Editing a nanobody against an EthD domain-containing protein

The target is an EthD domain-containing protein from Pseudomonadota, and the sequence used here may represent a single domain of it.

Target sequence: MLNRSRRNGSLAALADREPLSDVQIYRQFYATNDLEEAEVCTLWNEIAGTLQVPADKLRPSDRFGTDIGVWFITSEELDALGDLAARHATQRGVKIDIASLATVDDYIKAFATRHT

Starting nanobody sequence: EVQLVESGGGVVQPGGSLRLSCAASGFDFSFYSMSWVRQAPGKGPEWVSRIDSIAGITYYADSVKGRFTISRDNSKNTLYLQMNSLRPEDTALYYCARWNNSLKRFDSSSQGTLVTVSS

The site of interest on the target is largely helical, taking in residues from S75 to T90 along with I98 and A99, and is bordered by loop residues such as F64, T66 and L101. Numbering runs sequentially along each chain and follows no antibody scheme.

All structures and binding outcomes here are computed predictions, not measurements. Each variant is built on the best design so far, the incumbent, and compared with it. The first incumbent is the starting nanobody, which cannot be placed on the target with confidence.

The first variant carries S33H/N101H, and its predicted binding is worse than the incumbent's. Neither design has a reliable position on the target, so contacts cannot explain the decline, and the effects of the two histidines cannot be separated.

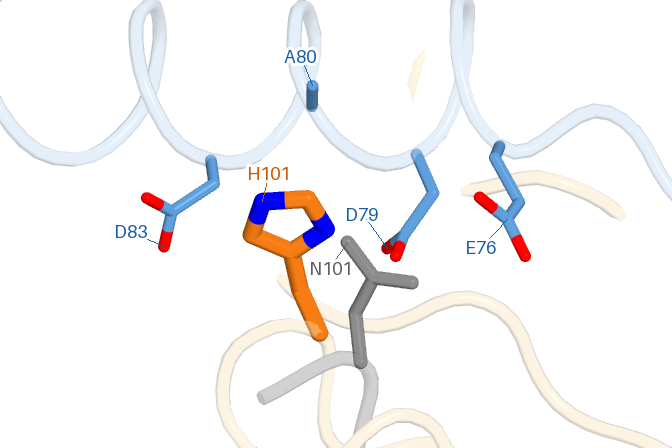
Binder edit N101H is shown near target E76, D79, A80 and D83, with the old side chain in gray, the new one in orange and target residues in blue. The close-ups each come from a single predicted structure, whose polar contacts are dashed; the text follows the consensus of the predictions, so the two can differ.

There is reason to expect that A55G/S102E makes binding weaker. One edit removes a methyl group and frees the backbone, while the other adds a negative charge. The complex remains too uncertain to show which matters.

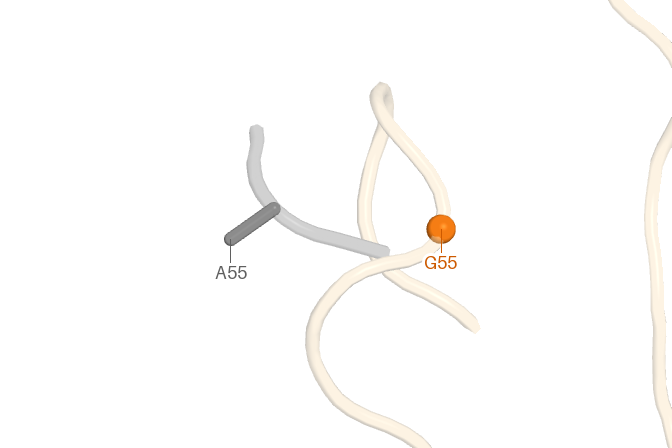
Binder edit A55G is shown with the old binder laid onto the new pose and no target residue near enough to draw.

When S53L is introduced into the incumbent, predicted binding is weakened. A small hydroxyl-bearing side chain gives way to a branched hydrophobic one, but no dependable contacts emerge to account for the result.

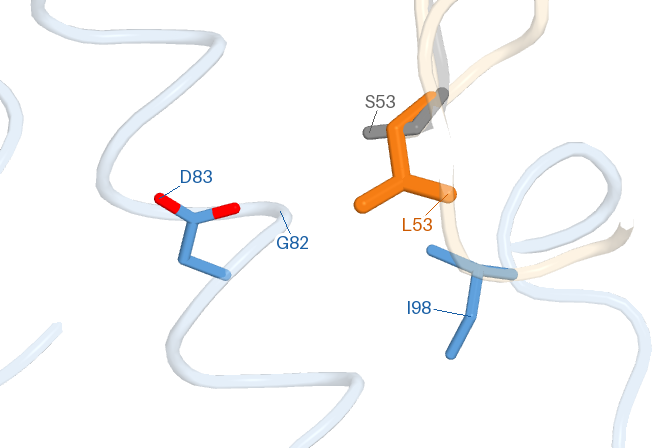
Binder edit S53L is shown with target G82, D83 and I98.

For A55V, the predicted affinity is compromised. Valine adds bulk right beside the backbone, although without a settled pose crowding is only a guess.

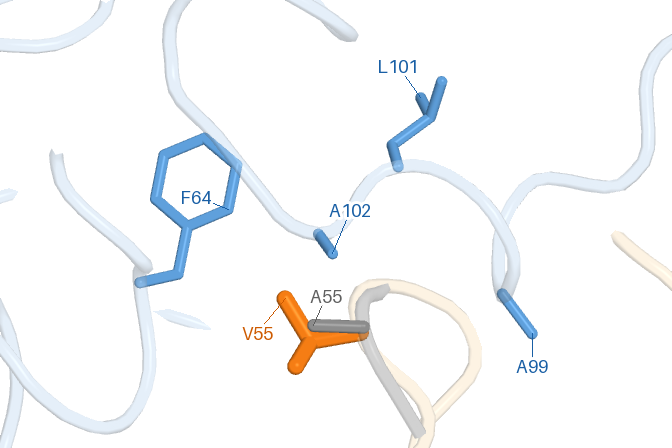
Binder edit A55V is shown with target F64, A99, L101 and A102.

F31Y on the binder sends computed binding down relative to the incumbent. The ring is kept and gains a polar hydroxyl, whose surroundings the uncertain complex cannot establish.

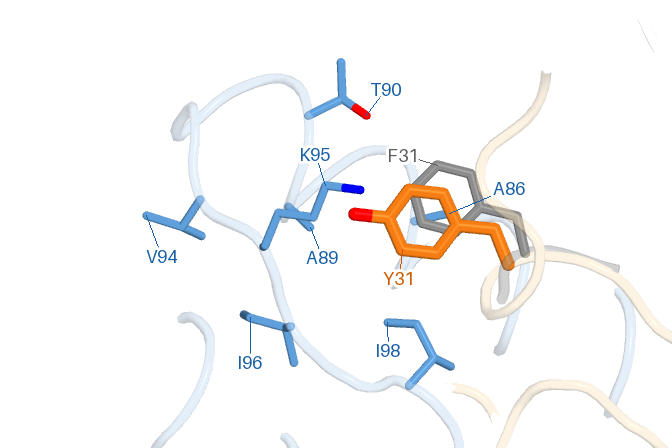
Binder edit F31Y is shown with target residues including A86, A89, T90 and I98.

Set against the incumbent, Y59L is predicted to be about equivalent. Exchanging an aromatic side chain for an aliphatic one leaves the placement unresolved. A tie does not displace the incumbent, so the starting design stays.

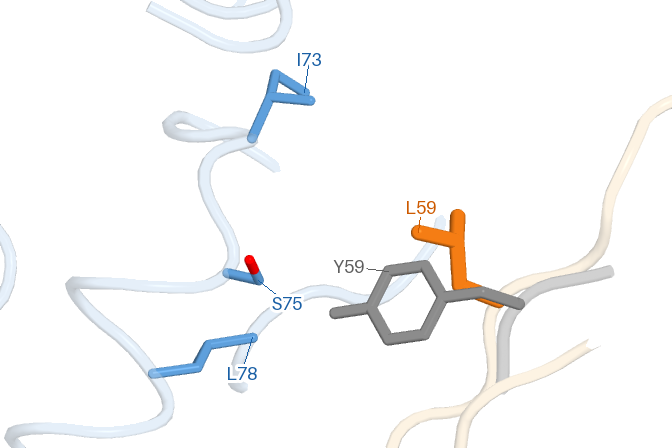
Binder edit Y59L is shown with target I73, S75 and L78.

A55S can be expected to weaken binding. Serine is only a little larger than alanine, but it is polar. Again there is no trustworthy interface to interpret, and alanine is retained.

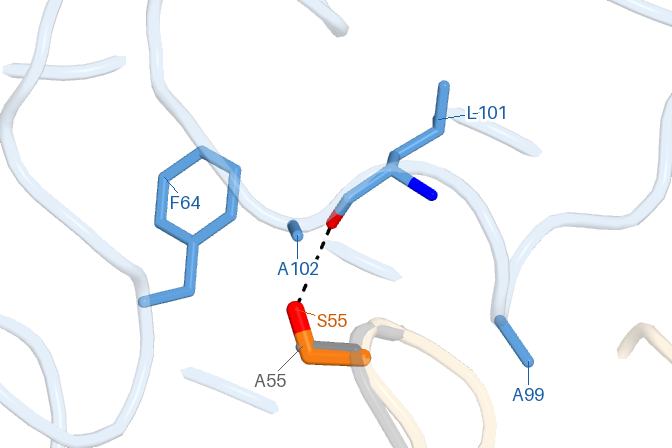
Binder edit A55S is shown with target F64, A99, L101 and A102.

When S53M is introduced, modelled binding improves, and this variant becomes the incumbent. The binder now takes up a confident pose, in which its M53 rests against target G82 and I98 and forms a backbone-to-backbone hydrogen bond with target A99. Glycine has no side chain, so it leaves a shallow spot on a helix for a partner to cover. Since leucine fared worse than serine here, hydrophobicity alone is not the explanation. Methionine's flexible, unbranched chain probably fits where a forked one does not.

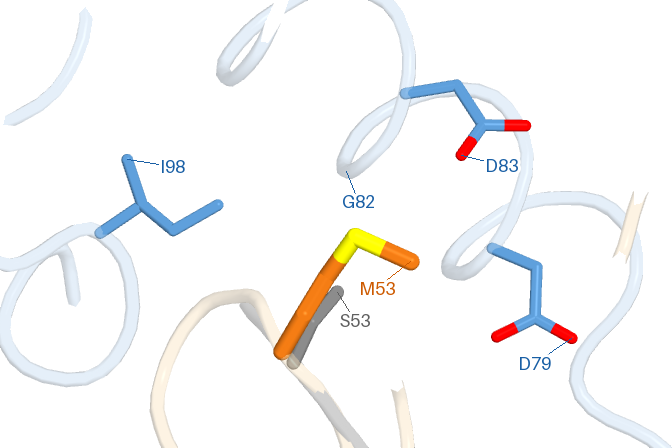
Binder edit S53M is shown with target D79, G82, D83 and I98.

With F31S/G56L, predicted affinity is severely compromised. In the incumbent, binder F31 lies against target A86, and the backbone of binder G56 hydrogen-bonds to that of target A99. The variant has no reliable pose. Losing the ring, adding bulk where two backbones meet, or both could be responsible.

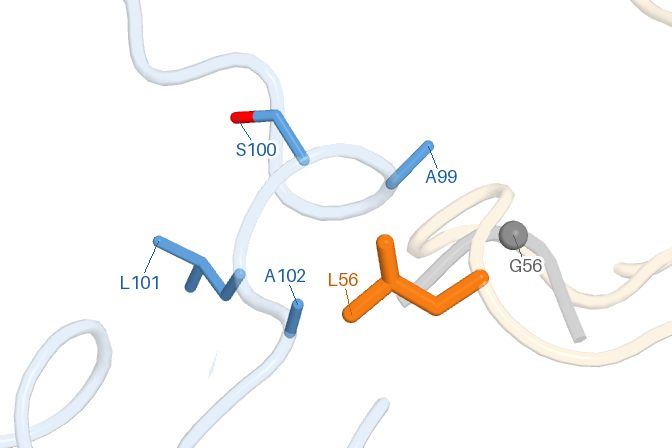
Binder edit G56L is shown with target A99, S100, L101 and A102, with the variant laid onto the earlier design's pose.

A55G on the binder, this time alone, takes predicted binding far below the incumbent's. Binder A55 touches target F64 and makes backbone hydrogen bonds with target I98 and A99, whereas with glycine the placement becomes uncertain. Valine and serine also lost ground in the starting design, which suggests a need for a small nonpolar group that steadies the backbone without crowding it.

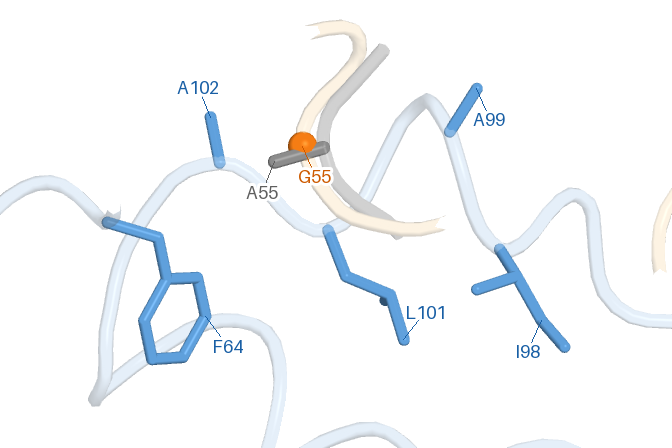
Binder edit A55G is shown with target F64, I98, A99, L101 and A102.

Compared with the incumbent, S30F/I54Y is predicted to bind far worse. Binder S30 only grazes target I98, while binder I54 nestles among target L78, L81, G82 and Y107. With both aromatic rings added, the pose is no longer dependable. Tyrosine may be too large for that hydrophobic patch, but the phenylalanine could also interfere.

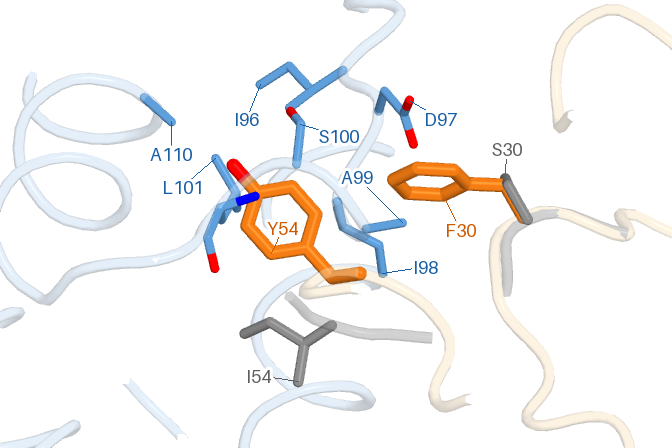
Binder edits S30F/I54Y are shown with target residues including I96, I98 and L101, with the variant laid onto the earlier design's pose.

There is reason to expect that R50N/I54S makes binding much weaker. Binder R50 hydrogen-bonds to target S75 and forms a salt bridge with target D79, and asparagine has neither its reach nor its charge. Serine, meanwhile, removes most of the nonpolar surface at binder position 54. The variant cannot be placed confidently, and either loss might be the cause.

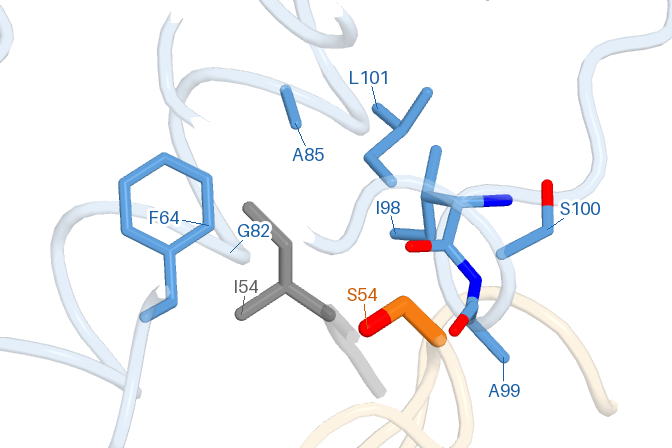
Binder edit I54S is shown with target residues including F64, G82, I98 and L101, with the variant laid onto the earlier design's pose.

When Y32H/I54L is introduced, predicted binding is greatly improved, and both edits join S53M in the incumbent. Binder position 32 makes no consistent target contact as either tyrosine or histidine. At binder position 54, leucine keeps the contacts with target L81 and G82 but trades L78 and Y107 for F64 and L101. Leucine is the same size as isoleucine and branches farther from the backbone, so a better match of shape is plausible. An indirect contribution from H32 cannot be excluded, because neither edit is tested alone.

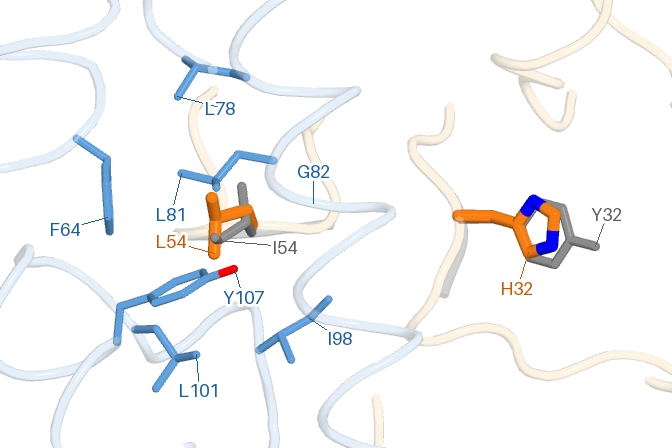
Binder edits Y32H/I54L are shown with target F64, L78, L81, G82, I98, L101 and Y107.

For R105S, computed affinity is essentially unaltered, and the edit is not kept. Neither arginine nor serine engages the target steadily. Elsewhere, binder F31 loses touch with target A89, and binder K104 loses a salt bridge to target E76, which suggests that those contacts contribute little.

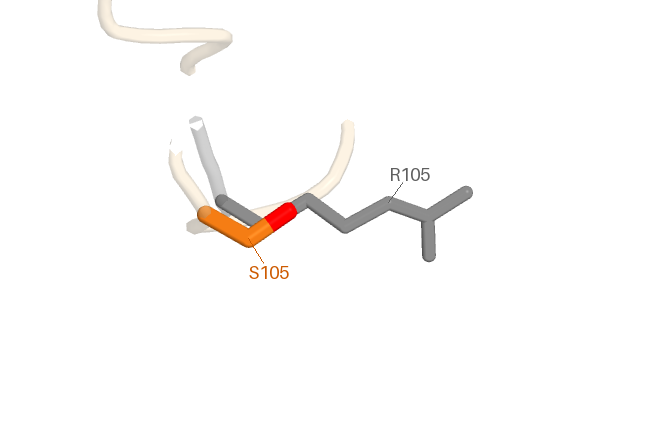
Binder edit R105S is shown with no target residue near enough to draw.

D52L on the binder moves predicted binding up, and the edit is carried forward. Binder D52 sits close to target D79, one negative charge beside another. Leucine removes that likely repulsion and settles against target S75 and L78, while binder Y59 gains a contact with target T66. These gains apparently outweigh the loss of the salt bridge from binder R50 to target D79, and of the packing of binder F31 on target A89 and binder L54 on target G82.

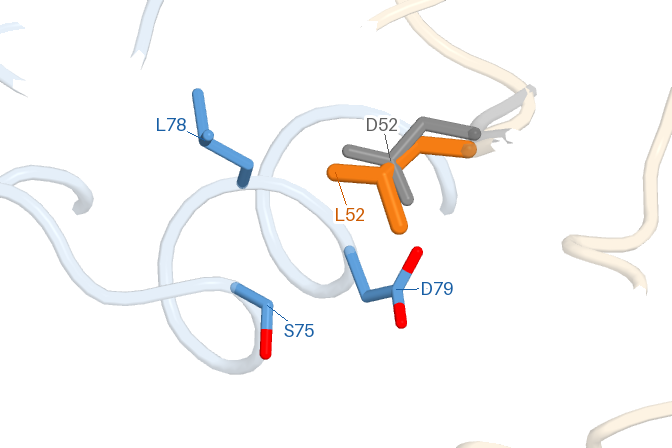
Binder edit D52L is shown with target S75, L78 and D79.

Against this incumbent, L52H/I57L comes out about equivalent in predicted binding and is not adopted. Binder H52 still touches target L78 and exchanges packing on S75 for a hydrogen bond to D79. Binder L57 keeps isoleucine's contacts with target F64 and G65 but loses L78.

The neighbors shift too. Binder R50 regains its salt bridge to target D79, binder L54 again meets target G82, and binder G56 makes a backbone hydrogen bond to target A99. In return, binder S33 loses its hydrogen bond to target D79, and binder Y59 no longer rests on target T66 and S75. The gains and losses may simply cancel.

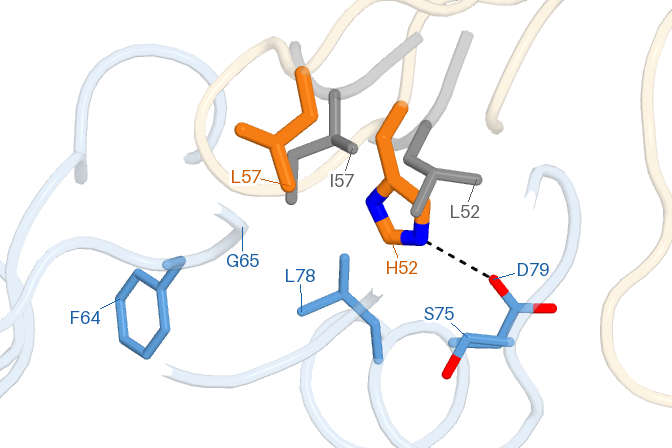
Binder edits L52H/I57L are shown with target F64, G65, S75, L78 and D79.

F31V/Y59T is expected to make binding weaker. In the incumbent, binder F31 covers target A86 and I98, and binder Y59 covers target T66 and S75. The shorter replacements only brush the same residues. Reduced packing is the likely cause, though the share of each edit is unknown.

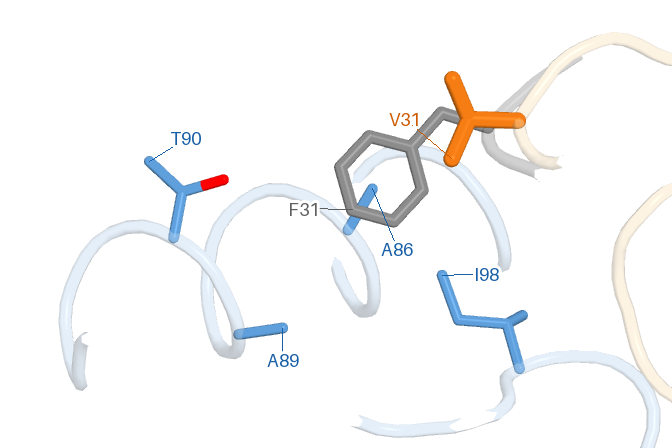
Binder edit F31V is shown with target A86, A89, T90 and I98.

When S33H/N101K is introduced, modelled binding is greatly weakened. Binder S33 hydrogen-bonds to target D79, while binder N101 lies against that aspartate and hydrogen-bonds to target D83. The variant has no dependable pose, even though lysine might seem a natural partner for acidic residues. Together with S33H/N101H, this suggests that compact polar groups fit best here, but both variants contain S33H, which could account for both declines.

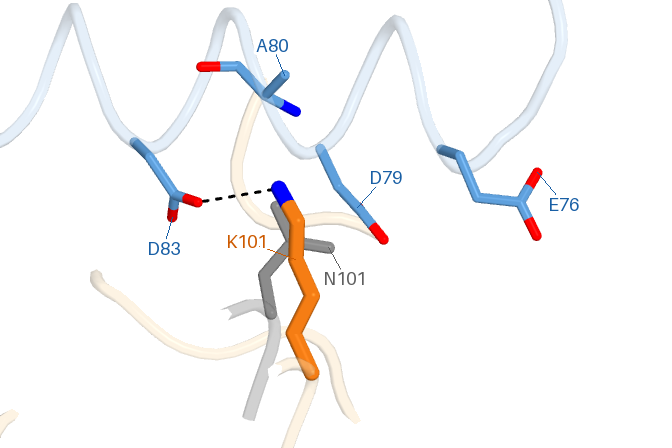
Binder edit N101K is shown with target E76, D79, A80 and D83.

The best design overall carries Y32H/D52L/S53M/I54L. It has a confidently modelled interface and is predicted to bind far better than the starting nanobody.

Final sequence: EVQLVESGGGVVQPGGSLRLSCAASGFDFSFHSMSWVRQAPGKGPEWVSRILMLAGITYYADSVKGRFTISRDNSKNTLYLQMNSLRPEDTALYYCARWNNSLKRFDSSSQGTLVTVSS

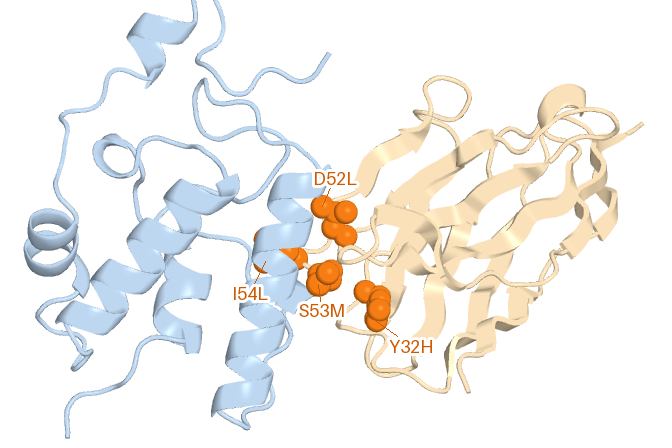
The whole final complex is shown with the target in pale blue, the binder in pale orange and the side chains that differ from the start as orange spheres.

For this target, the predictions favor a closely fitted hydrophobic stretch at binder positions 52 to 55. That means leucine at 52 against target S75 and L78, methionine at 53 over target G82, leucine at 54 among target F64, L81 and I98, and alanine at 55. The backbones of binder M53 and A55 secure this stretch through hydrogen bonds to target A99 and I98, respectively. Around it, binder I57 and the aromatic F31 and Y59 extend the packing, while the small polar S33 and N101 hydrogen-bond to target D79 and D83.

The predictions argue against a negative charge at binder position 52, serine or leucine at 53, and glycine, serine or valine at 55. With less certainty, because the edits come in pairs, they also discourage tyrosine or serine at 54, bulk at 33 or 56, and small replacements for the rings at 31 and 59.